A leucine on a loop, flanked by an arginine and a serine, is the landmark of this site on septation protein SpoVG from the Parcubacteria group. The binder is a helical minibinder of 94 residues. All structures and binding effects here come from computation, not measurement.

Target sequence: MTSSLLISEIQFVPIKPREGLVGFASFVLDGRYYVGSVAVYTRLSGIGYRLVYPAKKVGERSFNTFNPIDPVVGRAIEEKVSAKVYELLEERTEERSAR

Starting binder: SEEEEVAEFIYNEIKKAKNDEELGKKAILLFQETGGREKMILKTAKILAKKLGKNEILYMLYQGVKYFIKNMAQYPDDEDILFLRKIIKKFKNQ

Backbone model:
């Protein structure tokens, strides 16, 4: 463990896939901060997942209510959540995106 | 065939696009409906090009890159952007 973010209590609620969206994730950061309503999308190649953090619309603008600003942190979260999503679905990403 | 079914669906979706941003969204839909399978994307794009013109489909794909960067990308070096550009390059060279 390094300088390192602890990501725990990862939960995933699947939906019927729609335009790449496969469900919503939540997790706890450093045992102290709950992050919910994170949308999980398949990547365009059909391999792996990407996260879209929750946002609130105020007038014409949209603001994330929570998101990592350091890309190293963002990728670390994405990697951990993606591993859990893959585990829970028990499917290879290629098999799920095949129609 | 699957590529023909997806092409018909995307063709109809392209006709609904009212501006470049919506057109770019249809490009992303092409990737999603084919499950990201490179051969299927290229086969479907080829069918679309026969119906609408190769340059028109190239334009749509470029608008897809713009749409993704604006609306979906989290990082400048997002691997999905690289994949989009890879497909565009391959389609252009057909």
């Amino acid at each position: 463990m390094t300088s390192s973010l602890l990501i725990s209590e990862i939960q995933f609620v699947p939906i019927k896939p729609r335009e790449g969206l496969v469900g919503f994730a939540s997790f706890v950061l450093d045992g102290r901060y709950y992050v919910g309503s994170v949308a999980v999308y398949t990547r365009l190649s059909g391999i792996g997942y990407r996260l879209v953090y929750p946002a609130k619309k105020v007038g014409e603008r949209s603001f994330n209510t929570f998101n990592p600003i350091d890309p190293v942190v963002g990728r670390a979260i994405e990697e951990k959540v993606s591993a859990k999503v893959y585990e829970l679905l028990e499917e290879r990403t290629e098999e799920r995106s095949a129609r | 065939s699957e590529e023909e079914e997806v092409a018909e669906f995307i063709y109809n979706e392209i006709k609904k696009a009212k501006n470049d941003e919506e057109l770019g969204k249809k490009a992303i839909l092409l990737f999603q409906e084919t499950g990201g399978r490179e051969k299927m994307i290229l086969k479907t794009a080829k069918i679309l090009a026969k119906k609408l013109g190769k340059n028109e489909i190239l334009y749509m794909l470029y608008q897809g890159v713009k749409y993704f960067i604006k609306n979906m990308a989290q990082y400048p070096d997002d691997e999905d952007i690289l994949f989009l550009r890879k497909i565009i390059k391959k389609f252009k060279n057909q």

At the start, binder residues Ile28, Phe31, Phe68, Phe83 and Leu84 surround that leucine, target Leu44. Nearby, the binder's Asp78, Glu79 and Asp80 pair with target Arg43, and Asp80 also reaches target Arg50. Each variant is made from, and compared with, the working design, meaning the best binder so far.

In silico, G35N with F83N should lower affinity for the target. Binder Phe83, on helix 5, lies against target Leu44 and Ser45, which the smaller, polar asparagine only grazes. Binder loop position 35 brushes target Ser45 and Gly46 before and after, so the lost aromatic packing is the likelier cause.

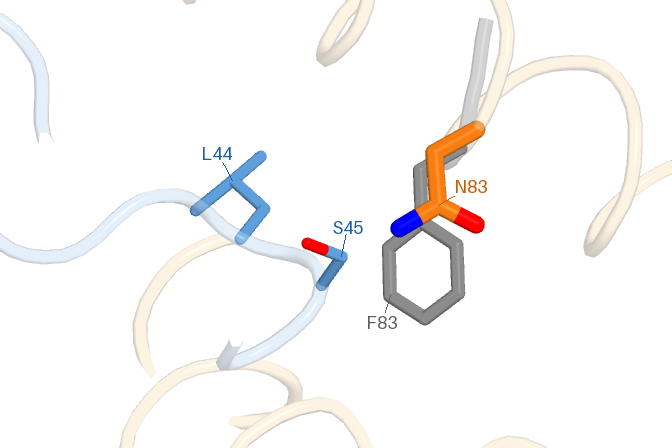
F83N beside target Leu44 and Ser45, with the old side chain in gray, the new one in orange and target residues in blue. In every panel, a dashed line is a polar contact in that particular model; the text follows the consensus of the predictions, so the two can differ.

As a variant of the working design, M72E with Y75S is a weaker predicted binder. Binder Met72, on helix 4, rests against target Arg50 and hydrogen-bonds to it through the backbone, whereas glutamate only skims target Arg50 and Val52. In the following loop, serine gives up the tyrosine's packing on target Pro71, Gly74 and Arg75. Binder Glu79 also loses its salt bridge to target Arg43. Either change could be responsible.

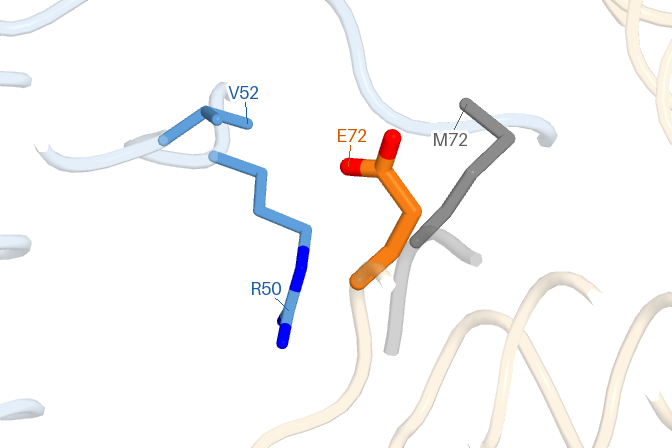
M72E with target Arg50 and Val52.

Computed affinity following F83H and L84V turns out lower. Both sit on binder helix 5. Histidine retains the ring's contacts with target Leu44 and Ser45, but the shorter valine hardly reaches Leu44. A looser, more polar cover for that leucine may explain the loss.

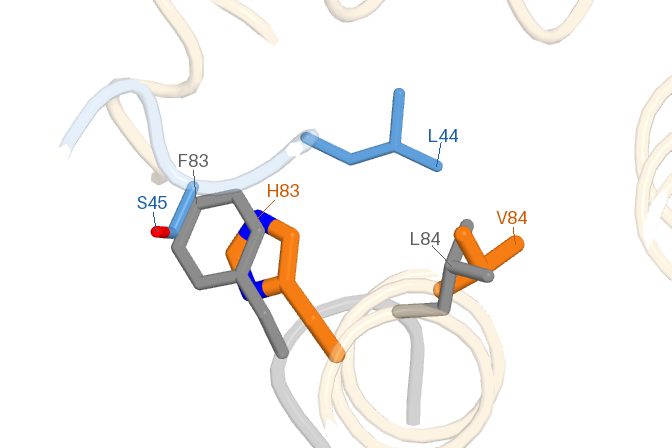
F83H and L84V with target Leu44 and Ser45.

In the variant with E2M and L29F, the modelled interaction with the target is preserved. Binder position 2, on helix 1, makes no lasting contact with either side chain. Phe29, on binder helix 2, adds packing against target Glu19 without evident benefit, and neither change is kept.

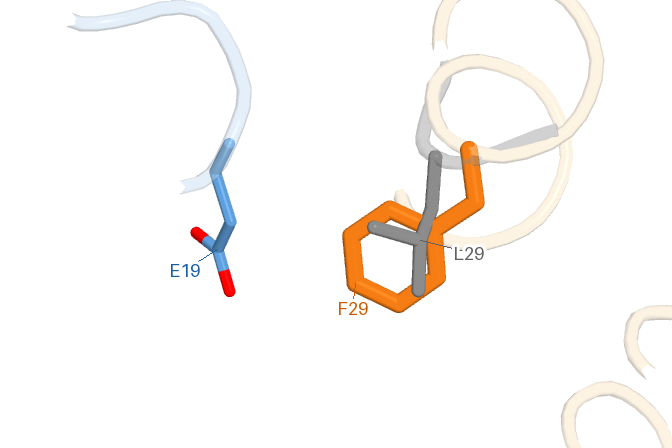
L29F with target Glu19.

The variant with F31Y and F83G loses much of its predicted affinity. Both binder phenylalanines touch target Leu44 in the working design. The variant has no reliable bound structure, so its contacts are unknown. Plausibly, the added hydroxyl suits a nonpolar cluster poorly, while glycine removes a ring and loosens helix 5.

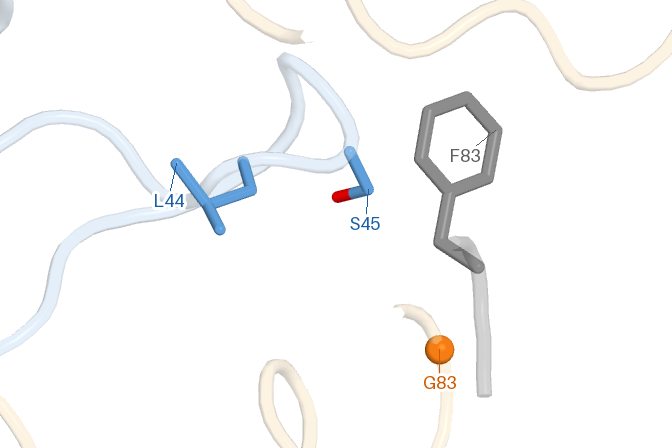
F83G with target Leu44 and Ser45.

In silico, F31Y with L84W should lower affinity sharply. Both changes enlarge binder side chains that meet target Leu44, and again no dependable complex emerges. Crowding around the leucine is a reasonable guess, though the effect of F31Y cannot be separated from that of its partner.

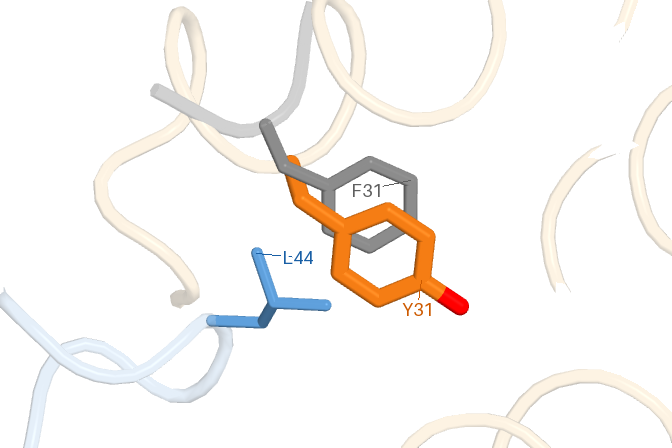
F31Y with target Leu44.

With E2K and G35N, the binder is expected to be about as effective as the working design. Binder position 2 stays out of the interface, and binder Asn35 only brushes target Leu44, Ser45 and Gly46. Neither change is kept, but the tolerance of G35N points to F83N as the cause of the earlier loss.

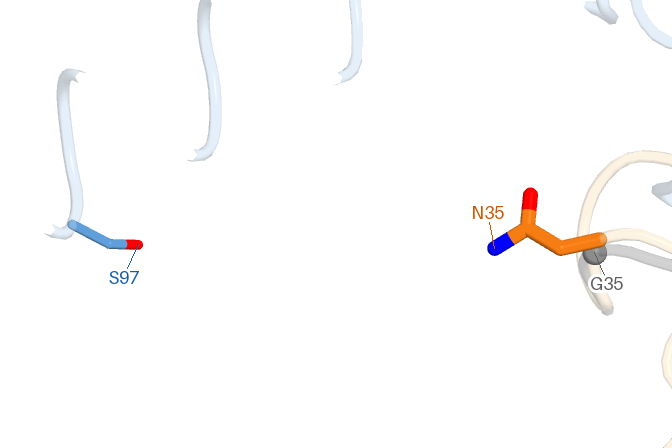
G35N with target Ser97.

Predicted affinity following G35L and D80Q turns out far lower. Binder Asp80, on helix 5, forms salt bridges with target Arg43 and Arg50 and a hydrogen bond to the backbone of target Leu44. Glutamine is longer and uncharged, which probably undoes that arrangement. The variant cannot be placed with confidence, however, and the leucine may contribute.

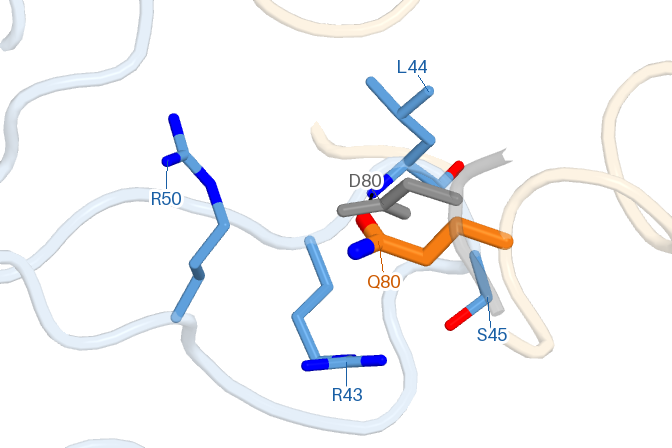
D80Q with target Arg43, Leu44, Ser45 and Arg50.

In the variant with G36V and Y75M, the computed interaction is greatly weakened. Binder Gly36 lies in a loop just touching target Leu44, Ser45 and Gly46, where a branched side chain may not fit. Methionine also removes the ring that lay on target Pro71, Gly74 and Arg75. Without a trustworthy bound structure, both explanations remain open.

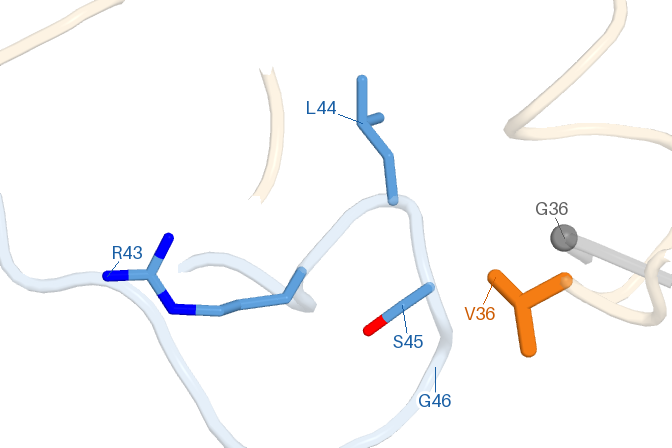
G36V with target Arg43, Leu44, Ser45 and Gly46.

The variant with L29F and G36I loses predicted affinity. Binder Phe29 again meets target Glu19, but Ile36 loses the glycine's light contact with the target loop. Binder Gln32 trades its hydrogen bond to the target Glu19 backbone for packing on target Leu44. Since L29F was tolerated before, isoleucine is the likelier cause.

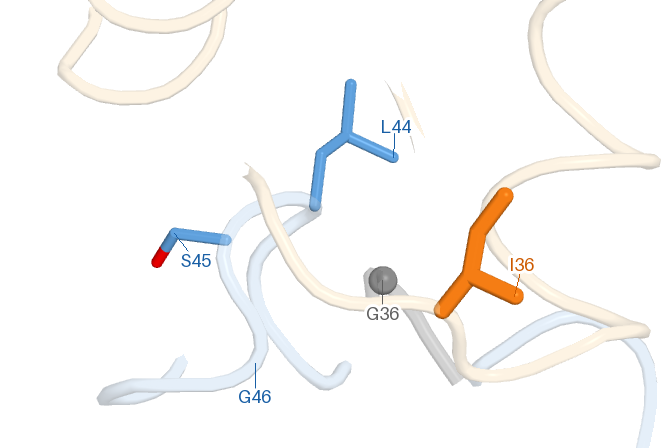
G36I with target Leu44, Ser45 and Gly46.

In silico, K25E with E33K should leave affinity about the same. Both reverse a charge on binder helix 2. Lys25 only grazes target Glu19 and its replacement makes no lasting contact, while binder position 33 stays clear throughout. The starting sequence remains the working design.

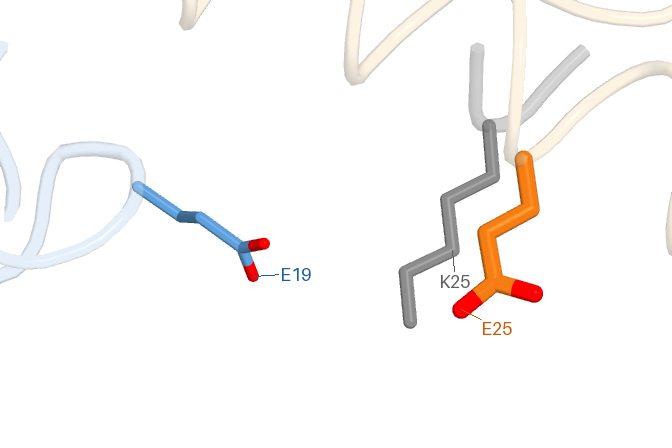
K25E with target Glu19.

As a variant of the working design, Q32Y with K43R is a much stronger predicted binder. On binder helix 2, Gln32 touches target Glu19 and hydrogen-bonds to its backbone. Tyrosine gives up that bond but spreads across target Glu19, Gly20 and Leu44. Binder Leu29 also gains contact with target Glu19, and binder Met72 with target Val52. The binder's own position 43, on helix 3, has no lasting target contact, so the broader aromatic packing is the likelier explanation, though it is not tested alone. Both changes enter the working design.

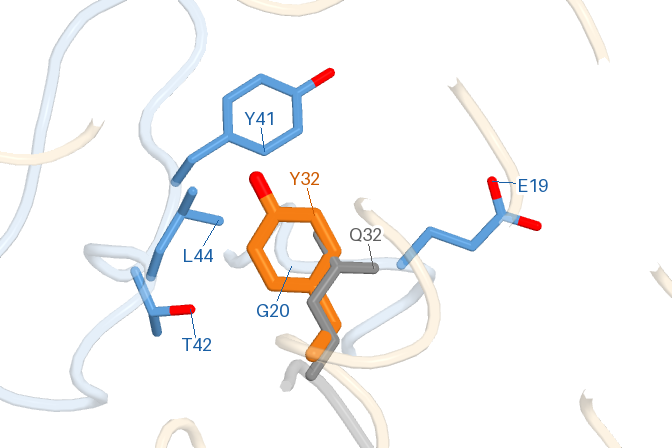
Q32Y with target Glu19, Gly20, Tyr41, Thr42 and Leu44.

Modelled affinity following G36L and N71F turns out far lower. Binder Leu36 gains packing on target Thr42, Leu44 and Gly46, while Phe71, on binder helix 4, loses the asparagine's slight touch on target Val52. Binder Met72 comes away from target Tyr41 and Val52, and binder Asp78 loses a salt bridge with target Arg50. The added bulk may shift the binder at the expense of contacts elsewhere.

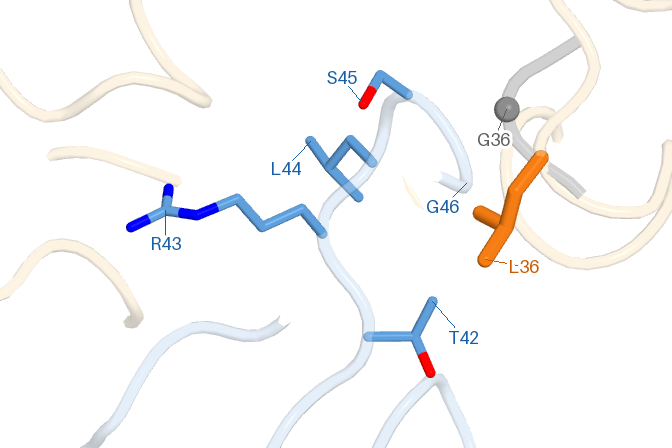
G36L with target Thr42, Arg43, Leu44, Ser45 and Gly46.

In the variant with Y32H and G36Y, the predicted interaction is greatly weakened. Binder His32 hydrogen-bonds to the backbone of target Glu19 but no longer covers Gly20 or Leu44. Binder Tyr36 bonds to the target Gly20 backbone and lies against target Thr42, Leu44 and Gly46. Binder Leu29 leaves target Glu19, and Met72 moves from target Tyr41 and Val52 onto Arg50. As with leucine, new contacts at position 36 apparently fail to repay those lost.

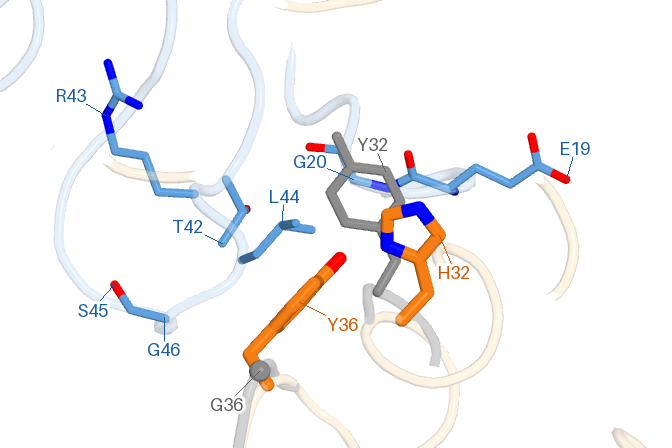
G36Y and Y32H with target Glu19, Gly20 and Thr42 through Gly46.

The variant with E5K and D78P gains predicted affinity. Binder position 5, on helix 1, stays off the target. Proline at the start of binder helix 5 gives up the aspartate's salt bridges to target Arg43 and Arg50. In return, binder Gln74 settles against target Val52 and hydrogen-bonds to target Asn64 and the Tyr53 backbone, although binder Tyr75 leaves target Arg75. Proline may hold the preceding loop in a better-fitting shape, but neither change is isolated. Both are carried forward.

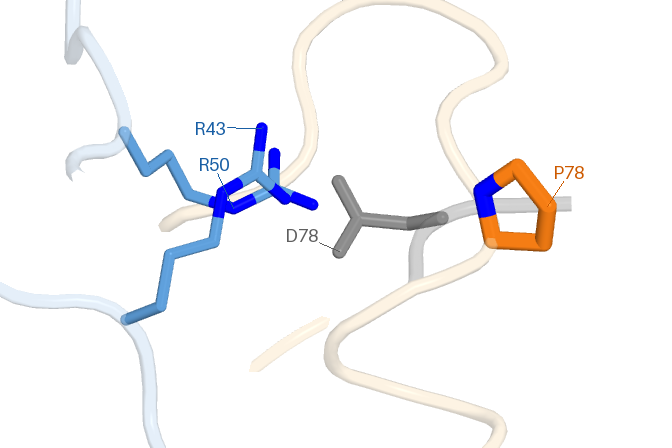
D78P with target Arg43 and Arg50.

In silico, N71I with D77E should lower affinity substantially. In the working design, binder loop residue Asp77 pairs with target Arg43 and Arg50. Glutamate has the same charge yet holds no lasting contact, which suggests that length matters here. Binder Ile71 loses a light touch on target Val52, binder Gln74 also leaves that valine, and binder Met72 loses its packing on target Tyr41 and its bond to Arg50. A new hydrogen bond from binder Tyr32 to target Arg50 does not appear to compensate.

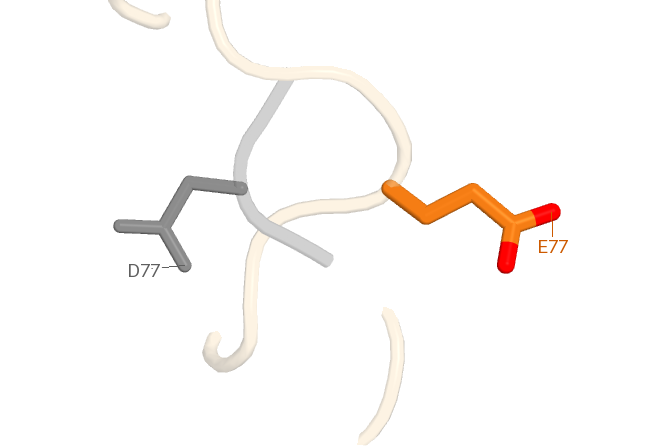
D77E, with the old binder laid onto the new pose and no target residue near enough to draw.

With F68W and E79H, the binder is expected to be much weaker than the working design. Binder Trp68, on helix 4, still meets target Leu44 and Arg50, and His79, on helix 5, still meets target Arg43, so the local contacts do not explain the drop. Further away, binder Gln74 loses packing on target Tyr53 and its hold on Asn64, perhaps through a shift in seating.

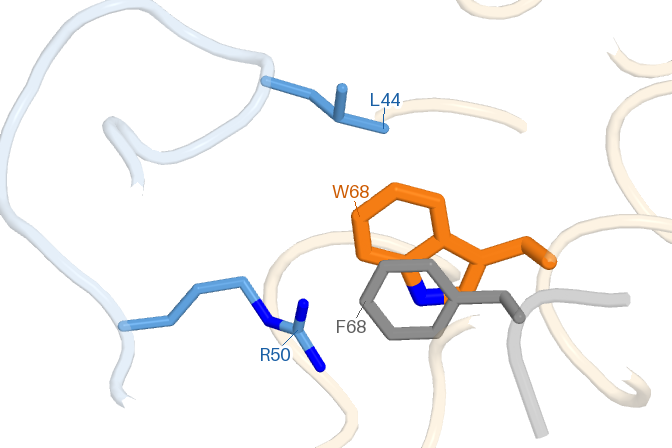
F68W with target Leu44 and Arg50.

Computed affinity following Y75E and F83L turns out far lower. Binder Tyr75 lies against target Tyr53, Pro68 and Gly74 and hydrogen-bonds to target Glu78. Glutamate keeps none of this and may be repelled by that acid. Its binder neighbours Gln74, Pro76 and Asp77 also lose contacts, while binder Tyr32 picks up target Thr42. Binder Leu83 still covers target Leu44 and Ser45, so Y75E is the stronger suspect, though not an isolated one.

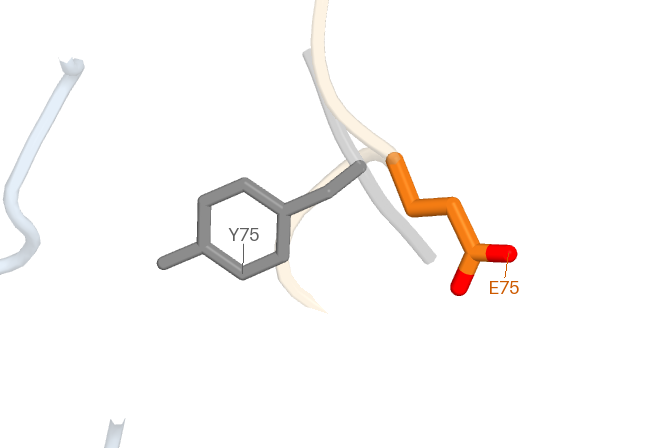
Y75E, with the old binder laid onto the new pose and no target residue near enough to draw.

The best design overall carries E5K, Q32Y, K43R and D78P. It is predicted to bind far better than the starting binder, with a confidently modelled interface.

Final binder: SEEEKVAEFIYNEIKKAKNDEELGKKAILLFYETGGREKMILRTAKILAKKLGKNEILYMLYQGVKYFIKNMAQYPDPEDILFLRKIIKKFKNQ

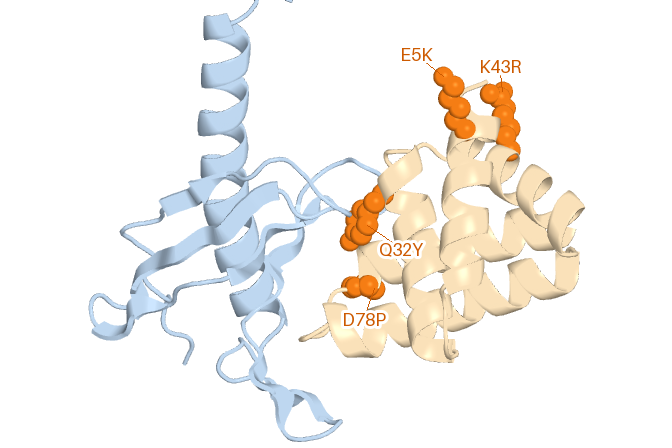
The whole final complex, with the target in pale blue, the binder in pale orange and side chains that differ from the start as orange spheres.

The predictions favor a snug nonpolar pocket for target Leu44, built from binder Ile28, Phe31, Phe68, Phe83 and Leu84, with a tyrosine at binder position 32 extending the cover to target Glu19 and Gly20. For target Arg43 and Arg50, they favor short acidic side chains at binder positions 77 and 80, whereas position 78 can exchange its charge for a proline. Binder Met72 supplies flexible nonpolar packing on target Tyr41 and Val52, Gln74 an amide for target Asn64 and the Tyr53 backbone, and Tyr75 a ring for packing and a hydroxyl for target Glu78.

The predictions also favor keeping glycine at binder position 36, since every variant with a side chain there fares worse, even when it adds contacts. Because changes come in pairs, individual assignments remain inferences, but the patterns to avoid are shrinking or enlarging the core pocket residues, making them polar, lengthening or neutralizing binder Asp77 and Asp80, and removing the ring of binder Tyr75. The changes tried at binder positions 2, 25 and 33, at or beyond the edge of the interface, make little predicted difference.